# Reading a nanobody interface, replacement by replacement

The target is bacterial tubulin-specific chaperone A.

Target sequence: MTISDRYREITREVRAFVTGLGEGEEGAENRRFREAGKALATLDELREAVGDIPRIKLESSLTPVLLKAHQKLDQARLLFEEAGEEDRAAKAWELEQKIYRLLNDL

Starting nanobody, numbered sequentially along its chain: EVQLVESGGGLVQPGRSLTLSCAASGFTFSSYLMGWYRQAPGKQRELVAAIIRSGSLYADSVKGRFTISRDNAKNSIYLQMNSLRPEDTALYYCARFEWGYGTLYKDVWGQGTQVTVSS

Every structure and every effect on binding described here is predicted by computation, not measured.

## The CDR2 and CDR3 contacts

Problem 1. Binder Leu57 rests against target Leu67, Lys68 and Gln71, while binder Trp99 lies on target Gln97 and Arg101. What happens with threonine in place of Leu57 and leucine in place of Trp99?

Solution. The modelled interaction gets much stronger, and this variant becomes the parent, the design on which trials build. Thr57 keeps target Leu67 and Gln71, and Leu99 trades target Gln97 for Tyr100. Leucine may fit better beside that ring, though either replacement could be responsible.

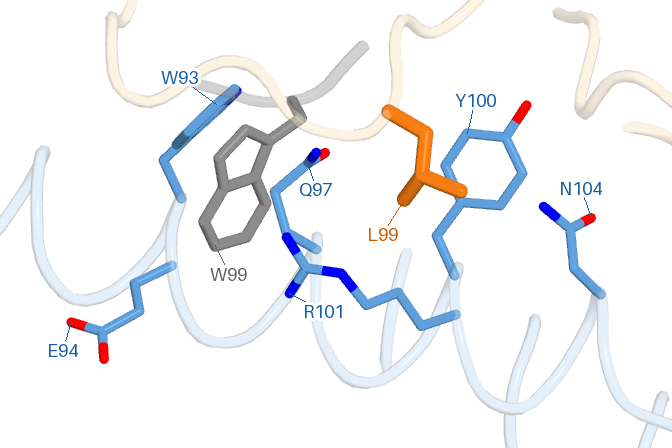
Leucine in place of Trp99 near target Gln97, Tyr100 and Arg101, with the old side chain gray, the new one orange and target residues blue. Each close-up shows one of several predicted models, with close polar atoms joined by dashes; a bond that most other predictions lack is treated as absent in the text.

Problem 2. Binder Thr57 touches target Leu67 and Gln71, binder Ala59 grazes that glutamine, and binder Phe97 sits against target His70 and Tyr100. What follows from glutamine in place of Thr57, tyrosine in place of Ala59 and methionine in place of Phe97?

Solution. The combination is predicted to be very harmful. No reliable bound arrangement emerges, so contacts cannot explain why.

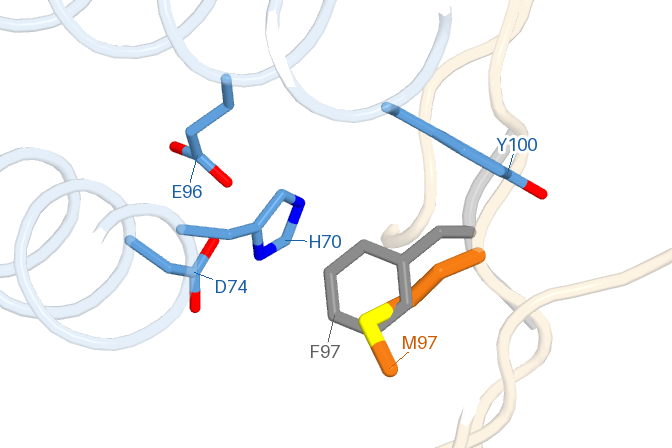
Methionine in place of Phe97, overlaid on the parent's pose near target His70 and Tyr100.

Problem 3. Binder Phe97 also hydrogen-bonds through its backbone to target Tyr100, while binder Thr103 only brushes target Trp93. How does a design fare with tyrosine in place of Phe97 and glutamate in place of Thr103?

Solution. It is expected to be a much weaker binder. Tyr97 keeps the old contacts and Glu103 finds no steady partner, but framework contacts with target Gln71 and Leu78 are lost. The added hydroxyl may be hard to accommodate, or the new charge unwelcome.

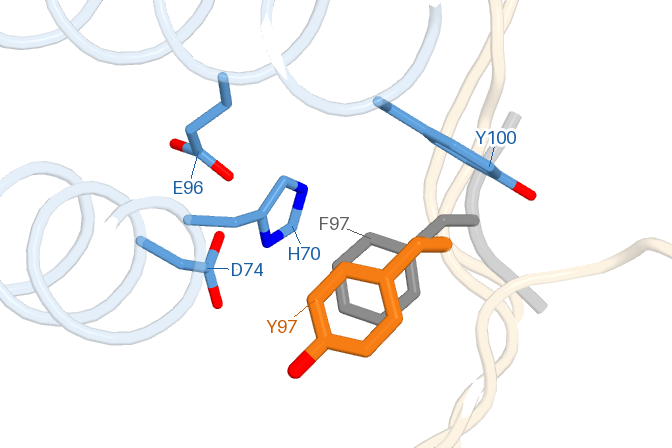
Tyrosine in place of Phe97, with target His70, Asp74, Glu96 and Tyr100.

Problem 4. Binder Arg53 forms a salt bridge with target Glu59 and a hydrogen bond to the backbone of target Leu103. Binder Tyr32 and Thr103 skim target Tyr100 and Trp93, respectively. What about serine in place of Tyr32, lysine in place of Arg53 and proline in place of Thr103?

Solution. These replacements are expected to hurt. Ser32 stays marginal, Pro103 has no stable contact, and Lys53 makes neither of arginine's bonds. Those lost bonds may matter, as may proline's restriction of the loop.

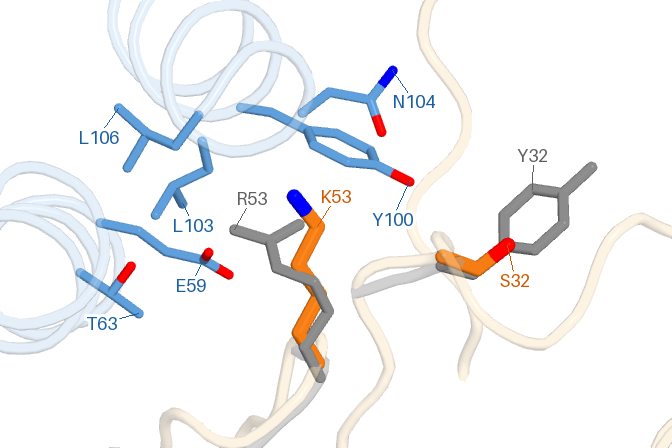
Lysine in place of Arg53 and serine in place of Tyr32, near target Glu59, Tyr100 and Leu103.

Problem 5. Binder Ile52 lies against target Leu67 and Leu103, binder Phe97 against target His70 and Tyr100, and binder Thr103 near target Trp93. What comes of threonine in place of Ile52, methionine in place of Phe97 and proline in place of Thr103?

Solution. The modelled interaction gets far weaker. Thr52 loses target Leu103, Met97 loses target His70, and the nanobody shifts, parting its Tyr37 from target Asp74. Reduced hydrophobic packing is a plausible cause.

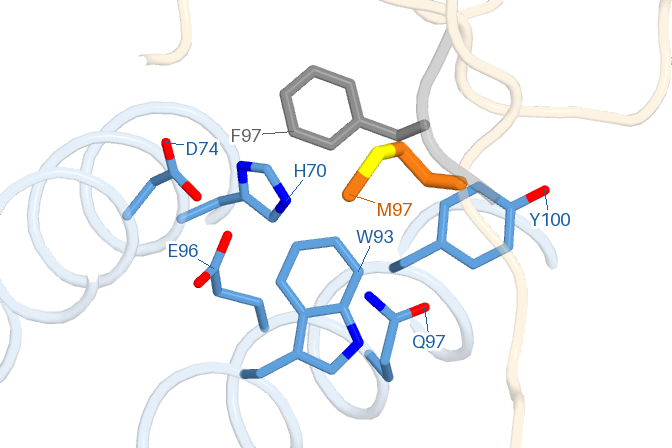
Methionine in place of Phe97, among target His70, Asp74, Trp93 and Tyr100.

Problem 6. Binder Tyr101 and Thr103 both make glancing contact with target Trp93. What does serine in place of each do?

Solution. The pair is predicted to be harmless but no improvement, so the parent stays. Ser101 has no steady partner and Ser103 still grazes target Trp93, suggesting that neither original side chain contributes much.

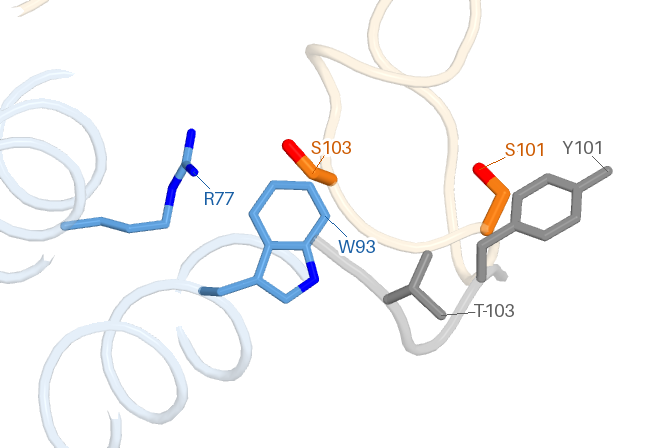
Serine in place of both Tyr101 and Thr103 near target Arg77 and Trp93, with the parent overlaid on the new pose.

Problem 7. Binder Ser56 just reaches target Leu67, and binder Phe97 meets target His70 and Tyr100. What is the effect of threonine in place of Ser56 and methionine in place of Phe97?

Solution. This trial is expected to hurt greatly. Thr56 remains peripheral, while Met97 keeps target Tyr100 but again loses His70. A flexible chain probably cannot substitute for a flat ring against these two aromatic residues.

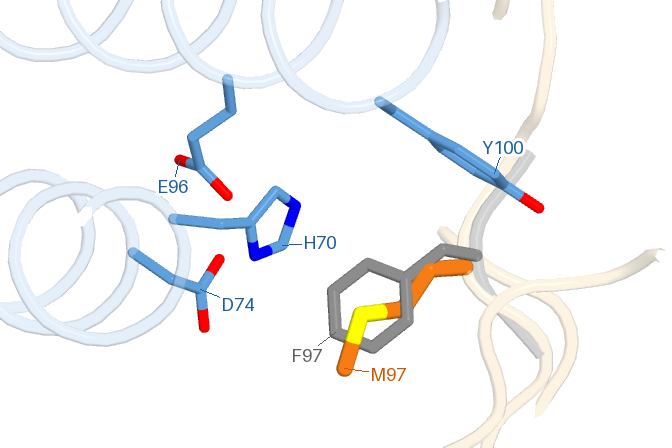
Methionine in place of Phe97, beside target His70 and Tyr100.

Problem 8. Binder Arg53 pairs with target Glu59, and the backbone of binder Glu98 hydrogen-bonds to target Gln97. What happens with tryptophan in place of Arg53 and aspartate in place of Glu98?

Solution. A much weaker binder is expected, and its placement is too uncertain to read contacts from. Tryptophan is bulky and cannot form the salt bridge, which may contribute, but the aspartate cannot be cleared.

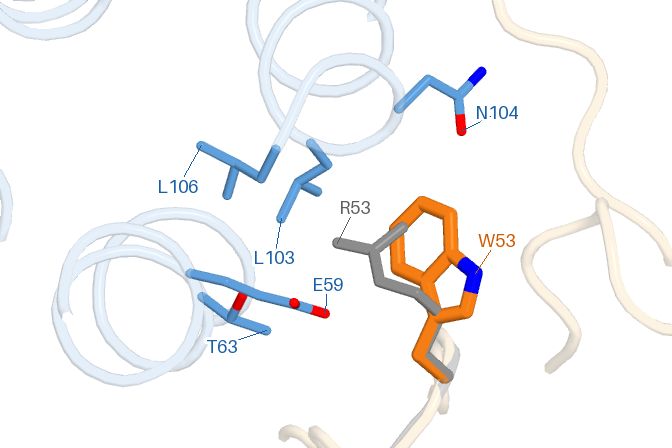
Tryptophan in place of Arg53, overlaid on the parent's pose near target Glu59, Thr63 and Leu103.

## The CDR3 tip and the edge of CDR2

Problem 9. Binder Gly55 lightly touches target Thr63 and Leu67, and binder Leu99 rests on target Tyr100 and Arg101. How do methionine in place of Gly55 and histidine in place of Leu99 fare?

Solution. The modelled interaction gets weaker. Met55 settles against target Thr63 and Pro64, while His99 hydrogen-bonds to target Asn104 but leaves Arg101. The new contacts may not repay the loss of leucine's packing or glycine's flexibility.

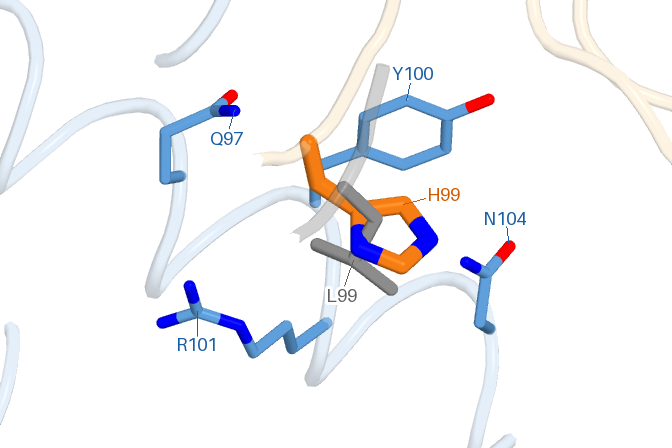
Histidine in place of Leu99, with target Tyr100, Arg101 and Asn104.

Problem 10. Binder Leu99 contacts target Tyr100 and Arg101, and binder Tyr101 skims target Trp93. What about tyrosine in place of Leu99 and leucine in place of Tyr101?

Solution. The exchange is predicted to be harmful. Tyr99 keeps both partners and Leu101 brushes target Arg101, so the contacts offer no clear explanation.

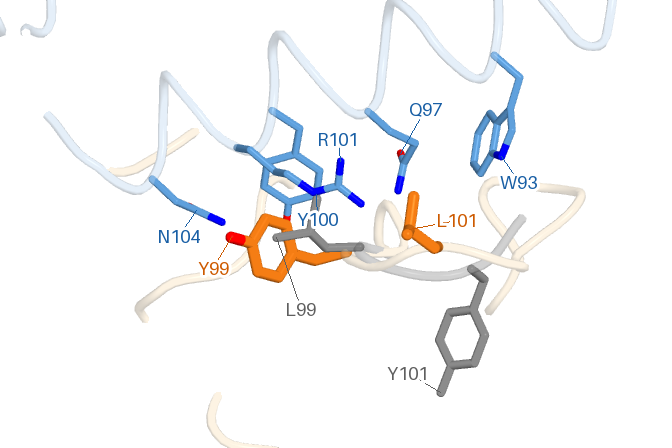
Tyrosine in place of Leu99 and leucine in place of Tyr101, near target Trp93, Tyr100 and Arg101.

Problem 11. Binder Gly55 grazes target Thr63 and Leu67, as binder Tyr101 and Thr103 do target Trp93. What follows from serine in place of Gly55, leucine in place of Tyr101 and lysine in place of Thr103?

Solution. Together they are expected to help, and all three enter the parent. None makes a firm contact, but binder Arg53 gains a hydrogen bond to target Thr63, and binder Thr57 reaches target Lys68. The benefit may therefore be indirect, through how the loops sit.

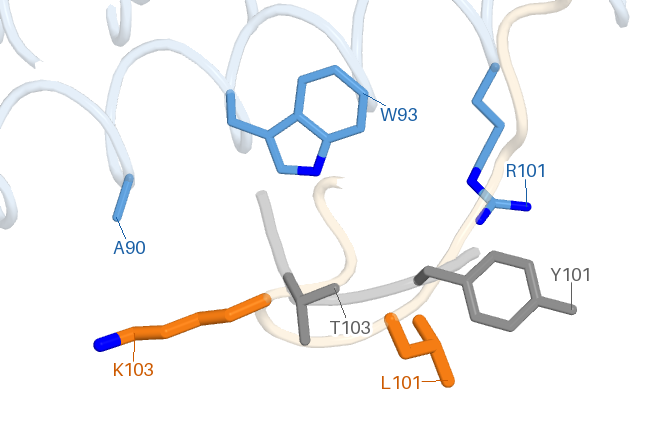
Lysine in place of Thr103 and leucine in place of Tyr101, with target Ala90, Trp93 and Arg101.

## Along the target helix from Trp93 to Asn104

Problem 12. Binder Ile52 now lies on target Leu67, binder Phe97 on target His70 and Tyr100, and binder Tyr105 on target Trp93. What comes of threonine in place of Ile52, methionine in place of Phe97 and glycine in place of Tyr105?

Solution. The variant is expected to be a far weaker binder, with no dependable pose. Altering three packing side chains at once may remove too much nonpolar contact.

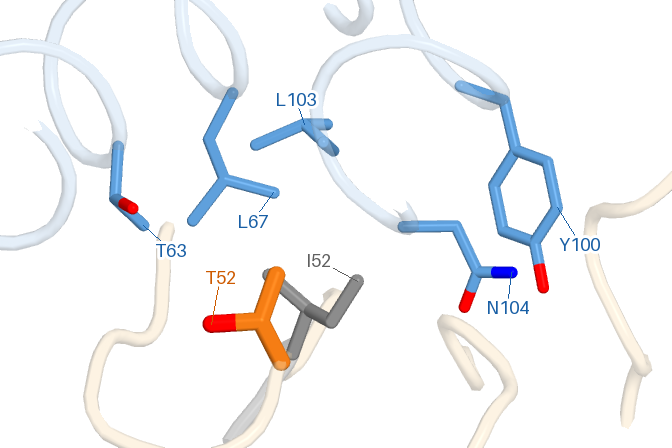
Threonine in place of Ile52, near target Leu67, Tyr100 and Leu103.

Problem 13. Binder Ser31 brushes target Tyr100 and Asn104, binder Arg53 bonds to target Glu59, Thr63 and Leu103, and binder Tyr105 leans on target Trp93. What happens with asparagine in place of Ser31, lysine in place of Arg53 and glycine in place of Tyr105?

Solution. The modelled interaction is about unchanged, and the parent stays. Asn31 is marginal, and the Gly105 backbone hydrogen-bonds to target Trp93. Unlike in trial 4, Lys53 keeps the salt bridge, so lysine may suffice when it reaches target Glu59.

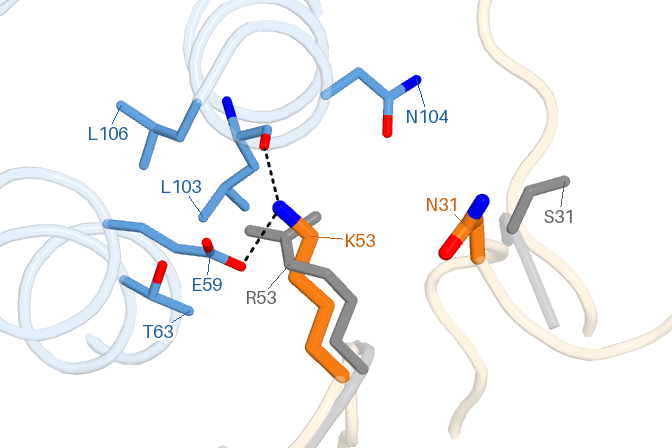
Lysine in place of Arg53 and asparagine in place of Ser31, near target Glu59, Thr63 and Asn104.

Problem 14. Binder Glu98 bonds through its backbone to target Gln97, and binder Leu99 touches target Tyr100 and Arg101. How do serine in place of Glu98 and lysine in place of Leu99 fare?

Solution. They are expected to hurt. Ser98 preserves the backbone bond, but Lys99 loses target Arg101. A more positive loop plausibly sits poorly beside that arginine.

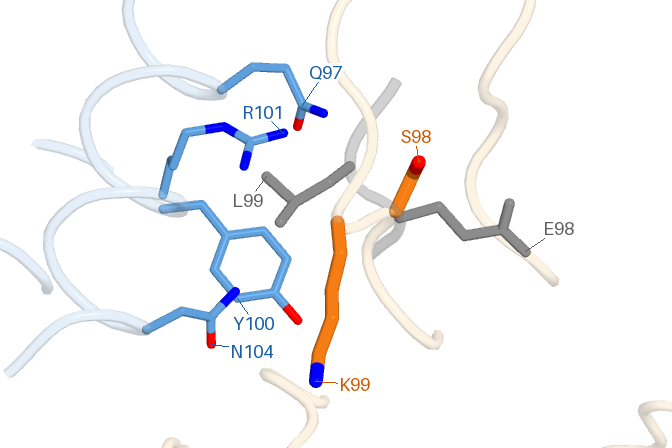
Lysine in place of Leu99 and serine in place of Glu98, with target Gln97, Tyr100 and Arg101.

Problem 15. Binder Tyr105 rests on target Trp93, while binder Asp107 has no consistent partner. What is the effect of glycine in place of Tyr105 and valine in place of Asp107?

Solution. The pair is predicted to be helpful and joins the parent. Target Trp93 now hydrogen-bonds with the Gly105 backbone and meets binder Val107 and Phe97. Nonpolar valine probably suits that ring better than aspartate, with glycine perhaps making room, though valine is never tested alone.

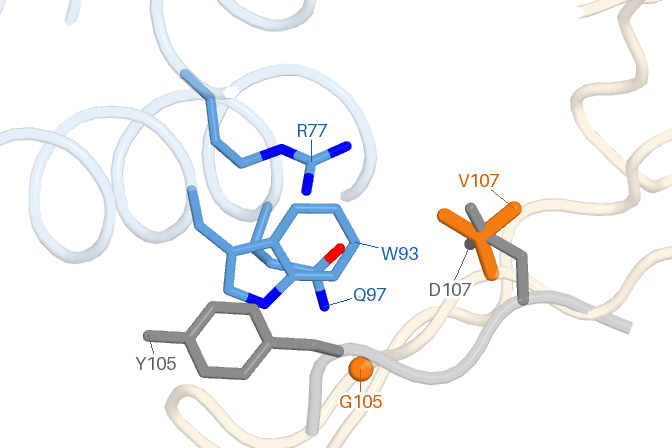
Glycine in place of Tyr105 and valine in place of Asp107 near target Arg77 and Trp93, with the parent overlaid on the new pose.

## CDR1 and its surroundings

Problem 16. Binder Leu33 sits against target His70 and Tyr100, and the backbone of binder Gly100 hydrogen-bonds to target Arg101. What about phenylalanine in place of Leu33 and asparagine in place of Gly100?

Solution. The modelled interaction gets much weaker. Phe33 adds contact with target Leu67, but Asn100 loses the backbone bond, and binder Glu46 loses its salt bridge to target Arg31. The larger ring may displace the nanobody, or the loop may need glycine's freedom.

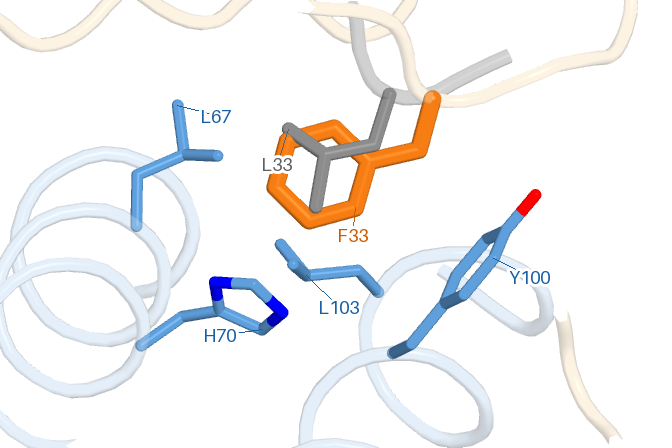
Phenylalanine in place of Leu33, among target Leu67, His70 and Tyr100.

Problem 17. Binder Tyr32 skims target Tyr100, and binder Ser56 skims target Leu67. What follows from serine in place of Tyr32 and threonine in place of Ser56?

Solution. The pair is predicted to be harmless, without gain, and is not kept. Both contacts remain faint. Although the parent differs, this tolerance points toward methionine as the likelier cause of the loss in trial 7.

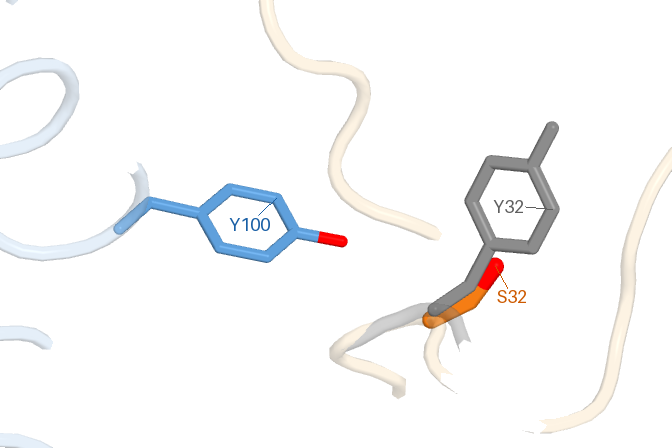
Serine in place of Tyr32, beside target Tyr100.

## The whole interface

The best design comes from trial 15 and is expected to be a much stronger binder than the start. It carries Ser55, Thr57, Leu99, Leu101, Lys103, Gly105 and Val107, and its interface is confidently modelled.

Final sequence: EVQLVESGGGLVQPGRSLTLSCAASGFTFSSYLMGWYRQAPGKQRELVAAIIRSSSTYADSVKGRFTISRDNAKNSIYLQMNSLRPEDTALYYCARFELGLGKLGKVVWGQGTQVTVSS

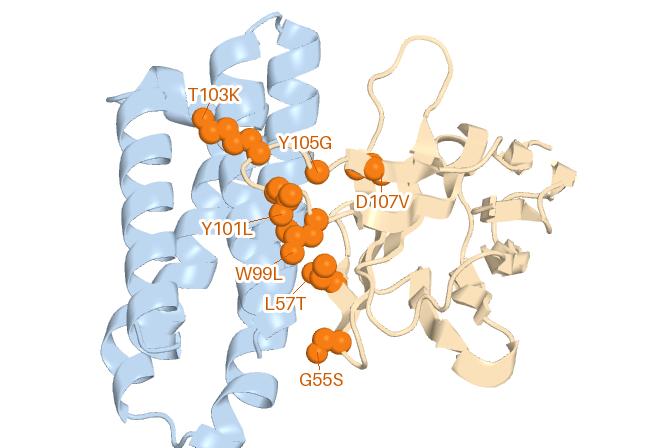
The final complex, with the target pale blue, the binder pale orange and side chains that differ from the start as orange spheres.

The predictions favor a nonpolar center, with binder Phe97 and Leu33 against target His70 and Tyr100, and binder Ile52 against target Leu67. Every variant lacking Phe97 fares far worse. At binder position 99 they favor leucine against target Tyr100 and Arg101, over aromatic or positive side chains. Around target Trp93, they favor binder Gly105 together with nonpolar Val107.

Around that center, the favored design pairs a positive residue at binder position 53 with target Glu59 and sets the small, polar Thr57 against target Leu67, Lys68 and Gln71. Its framework also takes part, with Tyr37 bonding to target Asp74 and Leu47 to target Gln71. Binder positions 32, 56 and 101 appear more forgiving.

Because the replacements come in groups, the cautions are inferences: the predictions argue against methionine or tyrosine at binder position 97, threonine at 52, tryptophan at 53, proline at 103, and enlarging Leu33 and Gly100 together.